Let's start with the chemistry, because this site asks for several things at once. One part of it is acidic, with two glutamates close together. Another is rich in arginine and lysine. Between and around them lie oily residues: isoleucine, valine and a broad tryptophan. A binder has to answer positive charge, negative charge and grease within one footprint, and a side chain that suits one patch may be wasted on the next.

The target is a ParE-like toxin from Hyphomicrobiales, the toxin half of a type II toxin-antitoxin system. The binder is a nanobody, a single antibody domain that makes contact mainly through three loops, CDR1, CDR2 and CDR3. Everything here is computed, not measured: the complexes are models, and the binding outcomes are predictions drawn from them. Residues are numbered straight along each chain, not by an antibody scheme.

Target sequence: MEIVYLPSAVADLQWMRLYYSRVFPQGARRARQHLLATERLLADNPYAGEATGIADVREFPIRRTPFSIIYRVRSRRLEILRVWDQRGDPHKLGF
Starting nanobody: QVQLQESGGGLVQAGGSLRLSCAASGNTSRIIVMGWYRQAPGKEREFVAGISYAGRTDYADSVKGRFTISRDNAKNTVYLQMNSLKPEDTAVYYCAVRVLYLDVNGLLDIYWGQGTQVTVSS

In silico complex, binder last:
């Protein structure tokens, strides 16, 4: 299944990447590796994420990070809506 | 568009227990995460516990093993069972919900309750 990042998720990733490379460079490499592994998993298993109560919208935690992927399953693609910190600390993420 | 009603706060002796409740009303179909935060005098608001729609929980280190979060999705209500309370737990406790707006380009927003005082005396 094709992975498509919506504009909101692209902005989330850009902020996340800058934050990690500035503050936690060694953590940035691991976080990117886990993000890419999560993308491959979800592309092959679109329903692996937890239900959110919103139709077709699921959430999957990115291993060893505080972030989760919020995504929507479509017929031929998986739309990444947000990449966000579950604890809701807007100071750290700028969201 | 989401209104939160907290209850269950109060005064309790150290070692005691309280159970907080928070009922969400209004446009609740978009709530994806419910949780609790607290703010002690002179400090910033801090995360206490959160629970996803599917029941996955997360806790601040300072409350792990003493506090338990749960939710009832049918009632749109979240609970915080607080055991083995310490004077350091004294704070205003705020219910919070995370709401996803698909029609506003995936906007994630947060709604706060008015807070309920929890006071733990020694």
């Amino acid at each position: 299944m094709e992975i498509v990042y919506l504009p909101s998720a692209v902005a989330d990733l850009q902020w996340m990447r800058l934050y990690y490379s500035r503050v936690f460079p060694q953590g940035a490499r691991r976080a990117r590796q886990h993000l890419l592994a999560t993308e491959r998993l979800l592309a092959d298993n679109p329903y692996a994420g937890e239900a959110t109560g919103i139709a077709d919208v699921r959430e999957f935690p990115i291993r060893r990070t505080p972030f989760s992927i919020i995504y929507r399953v479509r017929s031929r693609r998986l739309e990444i809506l947000r990449v966000w910190d579950q604890r809701g600390d807007p100071h750290k993420l700028g969201f | 568009q989401v209104q939160l009603q907290e209850s269950g706060g109060g005064l309790v002796q150290a070692g005691g227990s309280l159970r907080l409740s928070c009922a969400a009303s209004g446009n609740t179909s978009r709530i994806i995460v419910m949780g609790w935060y607290r703010q002690a005098p002179g400090k910033e608001r801090e995360f206490v516990a959160g629970i996803s729609y599917a029941g996955r929980t997360d806790y601040a280190d300072s409350v792990k093993g003493r506090f338990t979060i749960s939710r009832d999705n049918a009632k749109n209500t979240v609970y915080l069972q607080m055991n083995s309370l310490k004077p350091e737990d004294t704070a205003v406790y705020y219910c919070a919900v995370r709401v996803l707006y698909l029609d506003v380009n995936g906007l994630l927003d947060i709604y706060w309750g008015q807070g309920t005082q929890v006071t733990v005396s020694s």

Here is how the starting model sits. In CDR2, Arg56 pairs with the target's Glu50 and Glu59, while Asp58 pairs with the target's Arg87. In CDR1, Ile32 and Val33 meet Thr52, Ile54 and Trp84 of the target. In CDR3, Leu100, Leu102 and Leu108 cover Ile54, Val57 and Trp84, and Arg98 sits by Trp84 and Gly88. This is our first parent sequence.

Trial 1 is R56Y, in CDR2. Arg56 forms salt bridges with the target's Glu50 and Glu59, hydrogen-bonds to Gln86, and rests against Glu50 and Pro61. With tyrosine there, the nanobody is expected to be a weaker binder, so the parent sequence stays. Tyr56 still lies against Glu50 and Pro61, but the salt bridges and the hydrogen bond are gone. The whole pose also shifts, and Ser52 loses its hydrogen bond to Glu50. A likely reason is that tyrosine carries no positive charge to offer two glutamates.

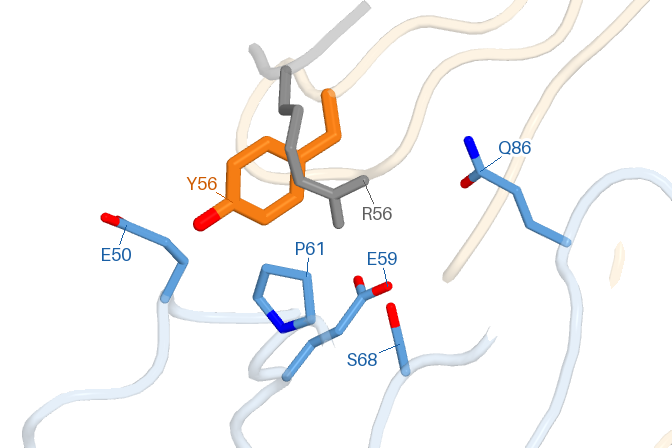
Trial 1, R56Y, near target residues Glu50, Glu59, Pro61 and Gln86, with the old side chain in gray, the new one in orange and the target's residues in blue. Throughout, dashed lines are the polar contacts of just the one model drawn; the text counts only contacts that most of the models share.

Trial 2 returns to that arginine with A54I/R56H. Ala54, also in CDR2, rests against the target's Glu50; Arg56 has the contacts we just saw. What would you expect from a bulkier residue beside a smaller, less reliably charged one? The prediction is a much weaker binder, and the parent sequence is kept. The model no longer places these residues reliably, so there are no new contacts to interpret, and we can't say which change does the harm.

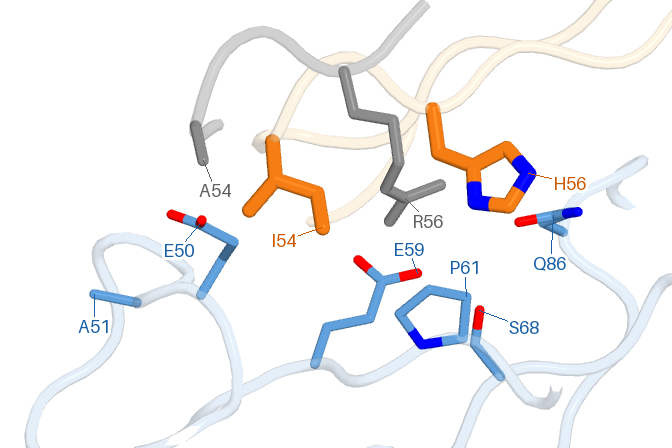
Trial 2, A54I/R56H, near target residues Glu50, Ala51, Glu59, Pro61 and Gln86.

Trial 3 is S52R, again in CDR2. Ser52 is small and makes one hydrogen bond, to the target's Glu50. The change is expected to give a stronger binder, and S52R is carried forward into a new parent sequence. Arg52 forms a salt bridge with Glu59, hydrogen-bonds to Gln86, and lies along Glu50 and Gln86. Arg56 and Ala54 each give up a packing contact nearby. The gain probably comes from a second positive charge facing the acidic patch.

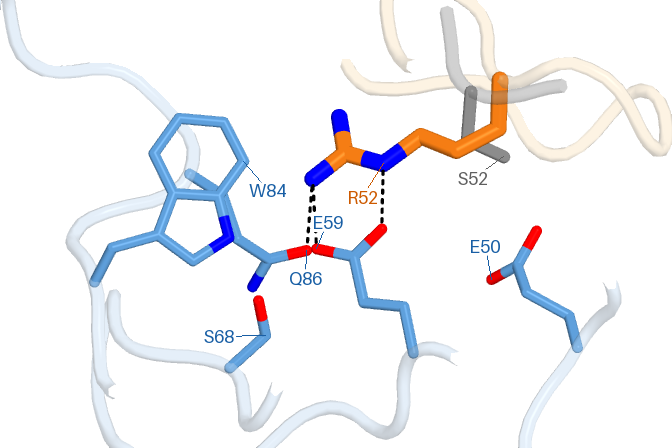
Trial 3, S52R, near target residues Glu50, Glu59, Trp84 and Gln86.

Trial 4 moves to CDR3 with L100R/L107V. Leu100 sits against the target's Ile54, and Leu107 only grazes Arg82. This pair is expected to be a far weaker binder, and the parent sequence stands. Once more the model gives no dependable placement. Putting a charge where leucine met an oily residue is a plausible cause, but the two changes came together.

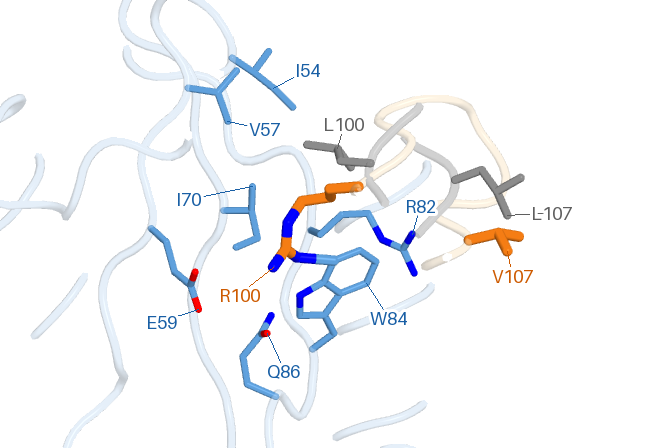
Trial 4, L100R/L107V, near target residues Ile54, Val57, Arg82 and Trp84.

Trial 5 takes Leu107 alone, as L107S. The leucine has only that glancing contact with the target's Arg82. Predicted binding is about level with the parent sequence, which is retained. Ser107 grazes Arg82 in the same way, so a large loss of oily surface seems to cost little here.

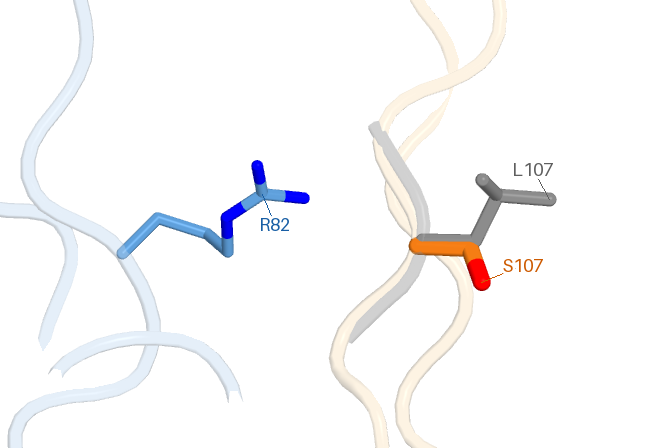
Trial 5, L107S, near target residue Arg82.

Trial 6 is R98F, in CDR3. Arg98 lies against the target's Trp84 and Pro90, and its side chain hydrogen-bonds to the backbone of Gly88. Phenylalanine leaves expected binding roughly unchanged, so the parent sequence remains. Phe98 rests on Trp84, Gln86 and Leu93. The hydrogen bond to Gly88 is lost, as is the one from Arg56 to Gln86, while Tyr37 now bonds to the backbone of Gln86. Aromatic contact with the tryptophan may offset what the arginine provided.

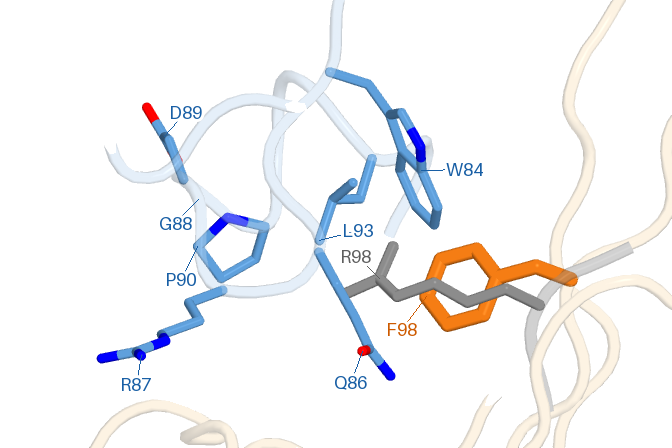
Trial 6, R98F, near target residues Trp84, Gln86, Gly88, Pro90 and Leu93.

Trial 7 is D109E, late in CDR3. Asp109 has no steady contact with the target. The longer acid is expected to bind about as well as before, and the parent sequence is unchanged. Glu109 makes no steady contact either, which fits a swap that keeps the charge and happens away from the main interactions.

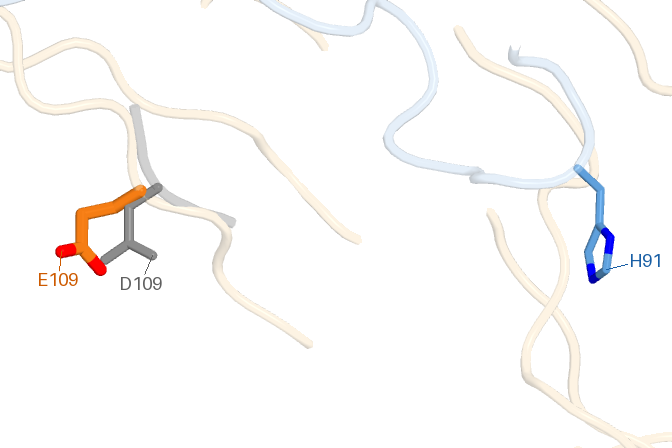
Trial 7, D109E, near target residue His91.

Trial 8 is A54K/R98P. In the current parent sequence Ala54 only brushes the target's Glu50 and Ala51; Arg98 holds Trp84, Pro90 and the backbone of Gly88. Together these changes are expected to make a weaker binder, and they are not kept. Lys54 touches no more than the alanine did, despite its charge. Pro98 keeps Trp84 but loses Pro90 and the hydrogen bond. Proline is small and uncharged, which may explain part of the drop, though the trial can't separate the two changes.

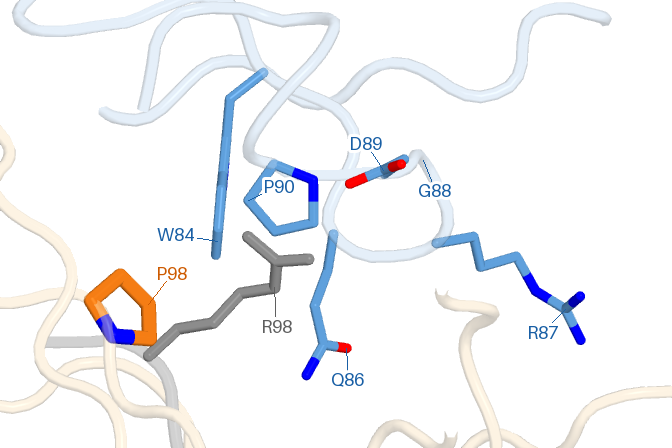
Trial 8, showing R98P, near target residues Trp84, Gln86, Gly88 and Pro90.

Trial 9 is N105F/I110A, both in CDR3. Asn105 skims the target's Pro7 and Ser8, and Ile110 skims His91. The pair is predicted to bind about as well as the parent sequence, which stays in place. Phe105 still only skims Ser8, so its extra size finds little to hold. Ala110 rests on Pro90, while Arg98 loses its hydrogen bond to Gly88.

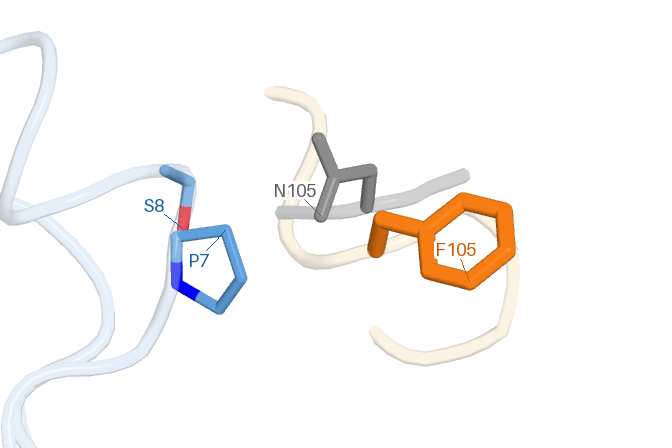
Trial 9, showing N105F, near target residues Pro7 and Ser8.

Trial 10 is R30D/R98K. Arg30, in CDR1, lightly touches the target's Ile54, and Arg98 is in its usual place by Trp84. The double change is expected to be a weaker binder, and the parent sequence holds. Asp30 touches Ile54 just as lightly. Lys98 stays on Trp84 and hydrogen-bonds to the backbone of Gln86, but no longer reaches Pro90 or Gly88. Keeping a positive charge at 98 isn't enough to rescue this pair, and the blame can't be divided.

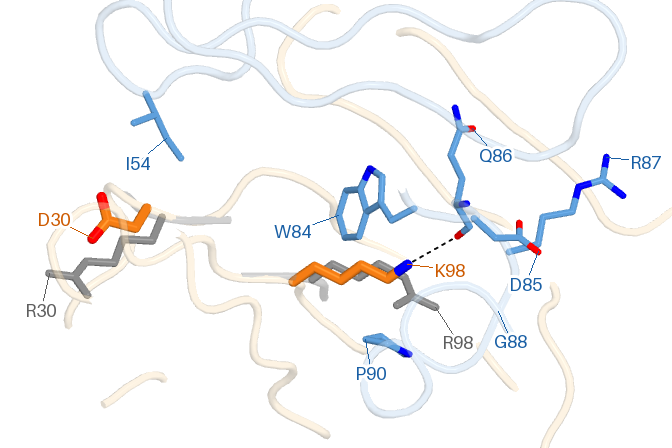
Trial 10, R30D/R98K, near target residues Ile54, Trp84, Gln86, Gly88 and Pro90.

Trial 11 is R52L/A54I. Arg52 has its salt bridge to the target's Glu59 and its hydrogen bond to Gln86; Ala54 brushes Glu50 and Ala51. The outcome is a much weaker expected binder, and neither change is adopted. Leu52 lies on Glu59 and Ile54 of the binder lies on Glu50, so oily side chains now face acids. That mismatch is a reasonable explanation for the pair as a whole.

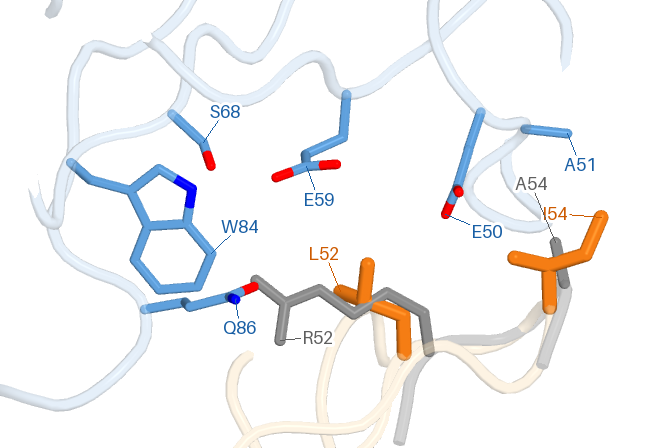
Trial 11, R52L/A54I, near target residues Glu50, Ala51, Glu59 and Gln86.

Trial 12 is V33T/R52S. Val33, in CDR1, rests on the target's Trp84, and Arg52 again gives way, this time to the original serine. Expected binding is about the same, and the parent sequence is kept. Ser52 regains its hydrogen bond to Glu50, and Thr33 only skims Trp84, while Ile32 moves onto that tryptophan. This is a caution about trial 3: either the advantage of Arg52 is modest, or something in this pair makes up for its loss.

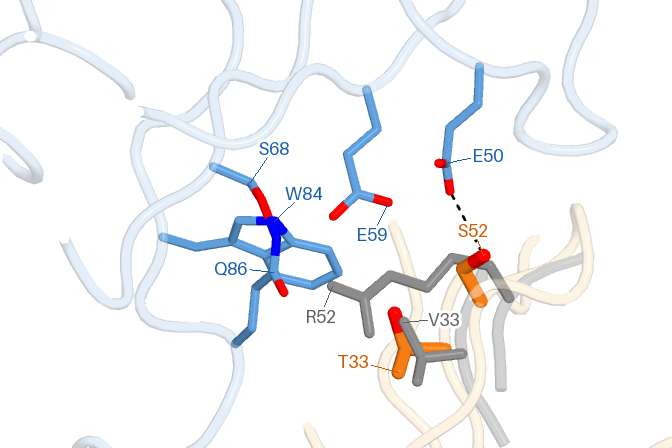
Trial 12, V33T/R52S, near target residues Glu50, Glu59, Trp84 and Gln86.

Trial 13 is G106I/I110L, in CDR3. Gly106 has no side chain to offer, but its backbone hydrogen-bonds to the target's Arg82; Ile110 skims His91. The pair is expected to be a stronger binder, and both changes enter the parent sequence. Ile106 keeps the backbone bond and adds contact with Leu6, Ser8, Leu81 and Arg82. Leu110 merely skims Gly88. The new oily contact at 106 is the likelier source of the gain, though it was not tested alone.

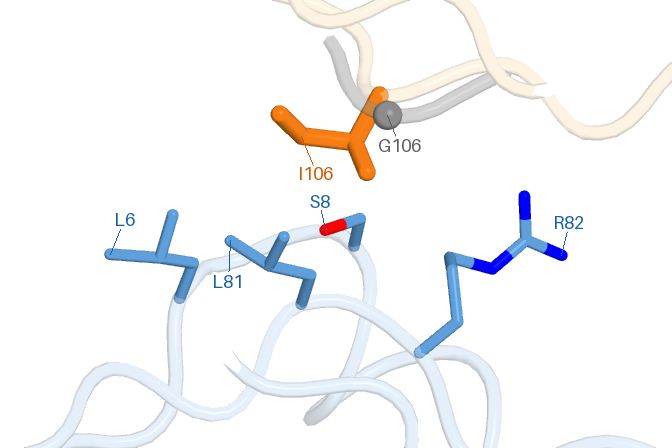
Trial 13, showing G106I, near target residues Leu6, Ser8, Leu81 and Arg82.

Trial 14 is R30G/L110I. Arg30 lightly touches the target's Ile54, and Leu110 skims Gly88. Predicted binding improves again, so the parent sequence now carries Gly30 and, once more, Ile110. Gly30 touches Ile54 as lightly as before, while Ile110 rests on Pro90. Leu102 gains contact with Ile54 as Ile32 loses it. These contacts are small, and they don't clearly explain the improvement or assign it to either change.

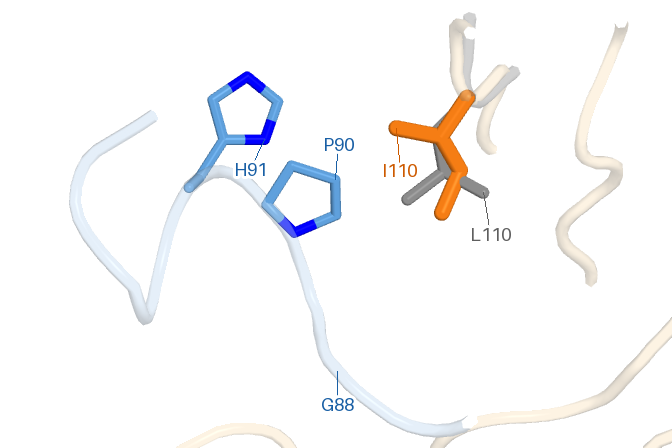
Trial 14, showing L110I, near target residues Gly88, Pro90 and His91.

Trial 15 is S29T/Y59L. Ser29, in CDR1, grazes the target's Ile54; Tyr59, in CDR2, hydrogen-bonds to Arg87 through its backbone. The result is expected to be on a par with the parent sequence, which carries on. Leu59 keeps that hydrogen bond, as it can, since the side chain isn't what makes it. Thr29 has no steady contact.

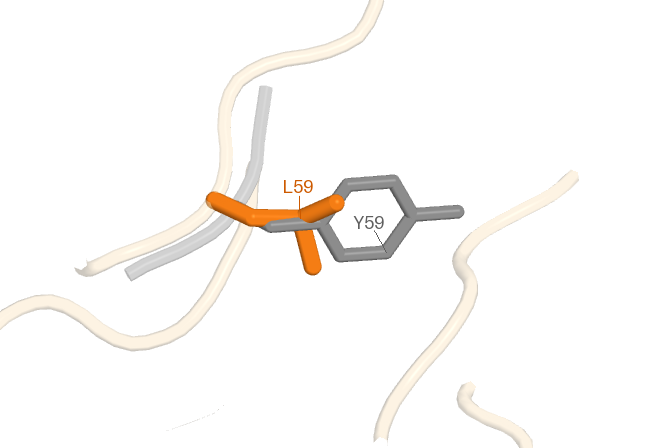
Trial 15, showing Y59L, with no target residue close enough to be drawn.

Trial 16 is S29H/L100M. Ser29 grazes the target's Ile54, and Leu100 rests against the same residue. This combination is expected to be a weaker binder, and the parent sequence is left alone. Yet Met100 touches more than leucine did: Ile54, Ile70, Leu81 and Arg82. His29 still just grazes Ile54. The contacts don't account for the drop.

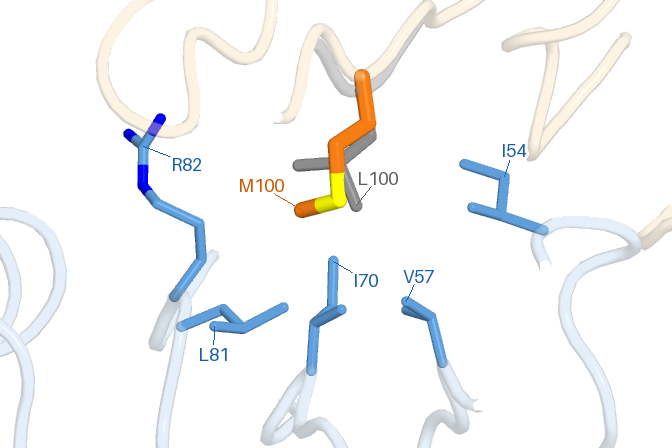
Trial 16, showing L100M, near target residues Ile54, Ile70, Leu81 and Arg82.

That closes the series. The best design is the parent sequence from trial 14, which differs from the start by R30G, S52R and G106I, and it is predicted to bind far more strongly than the starting nanobody.

Final nanobody: QVQLQESGGGLVQAGGSLRLSCAASGNTSGIIVMGWYRQAPGKEREFVAGIRYAGRTDYADSVKGRFTISRDNAKNTVYLQMNSLKPEDTAVYYCAVRVLYLDVNILLDIYWGQGTQVTVSS

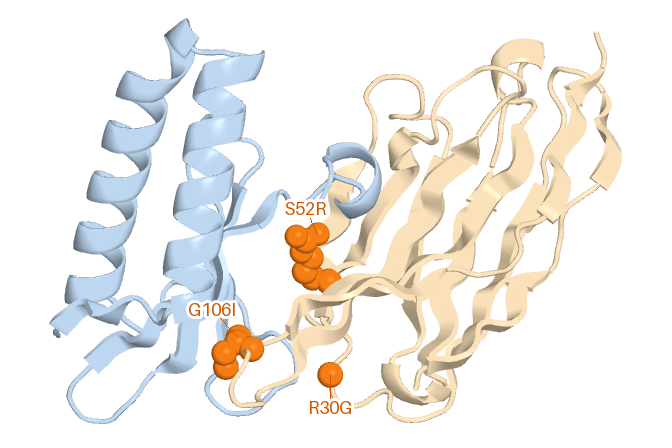
The whole final complex, with the target in pale blue, the nanobody in pale orange, and the side chains that differ from the start as orange spheres.

So what does this target want from a binder? Toward Glu50 and Glu59, the predictions favor positive charge. Arginine at 56 has the clearest support, since tyrosine alone weakens expected binding. Arginine at 52 also helps when tested alone, though the even result of V33T/R52S leaves its value less certain. At 54, keep the small alanine: isoleucine appears in two much weaker pairs and lysine in a weaker one, always alongside another change.

Around Ile54, Val57, Leu81 and Trp84, the models favor oily side chains. Leucine at 100 is the safe choice, with arginine and methionine both faring worse in pairs. Isoleucine at 106 looks valuable, with the same reservation about its partner. At 98, facing Trp84, arginine and phenylalanine look interchangeable, while proline and lysine came out weaker in company. Asp58 opposite Arg87 was never varied, but its charge suits that arginine.

Finally, spend little effort where contact is slight. Serine at 107 and glutamate at 109 change almost nothing. At 30, glycine appears in a stronger pair and aspartate in a weaker one, so glycine is the better bet, for reasons the contacts leave open.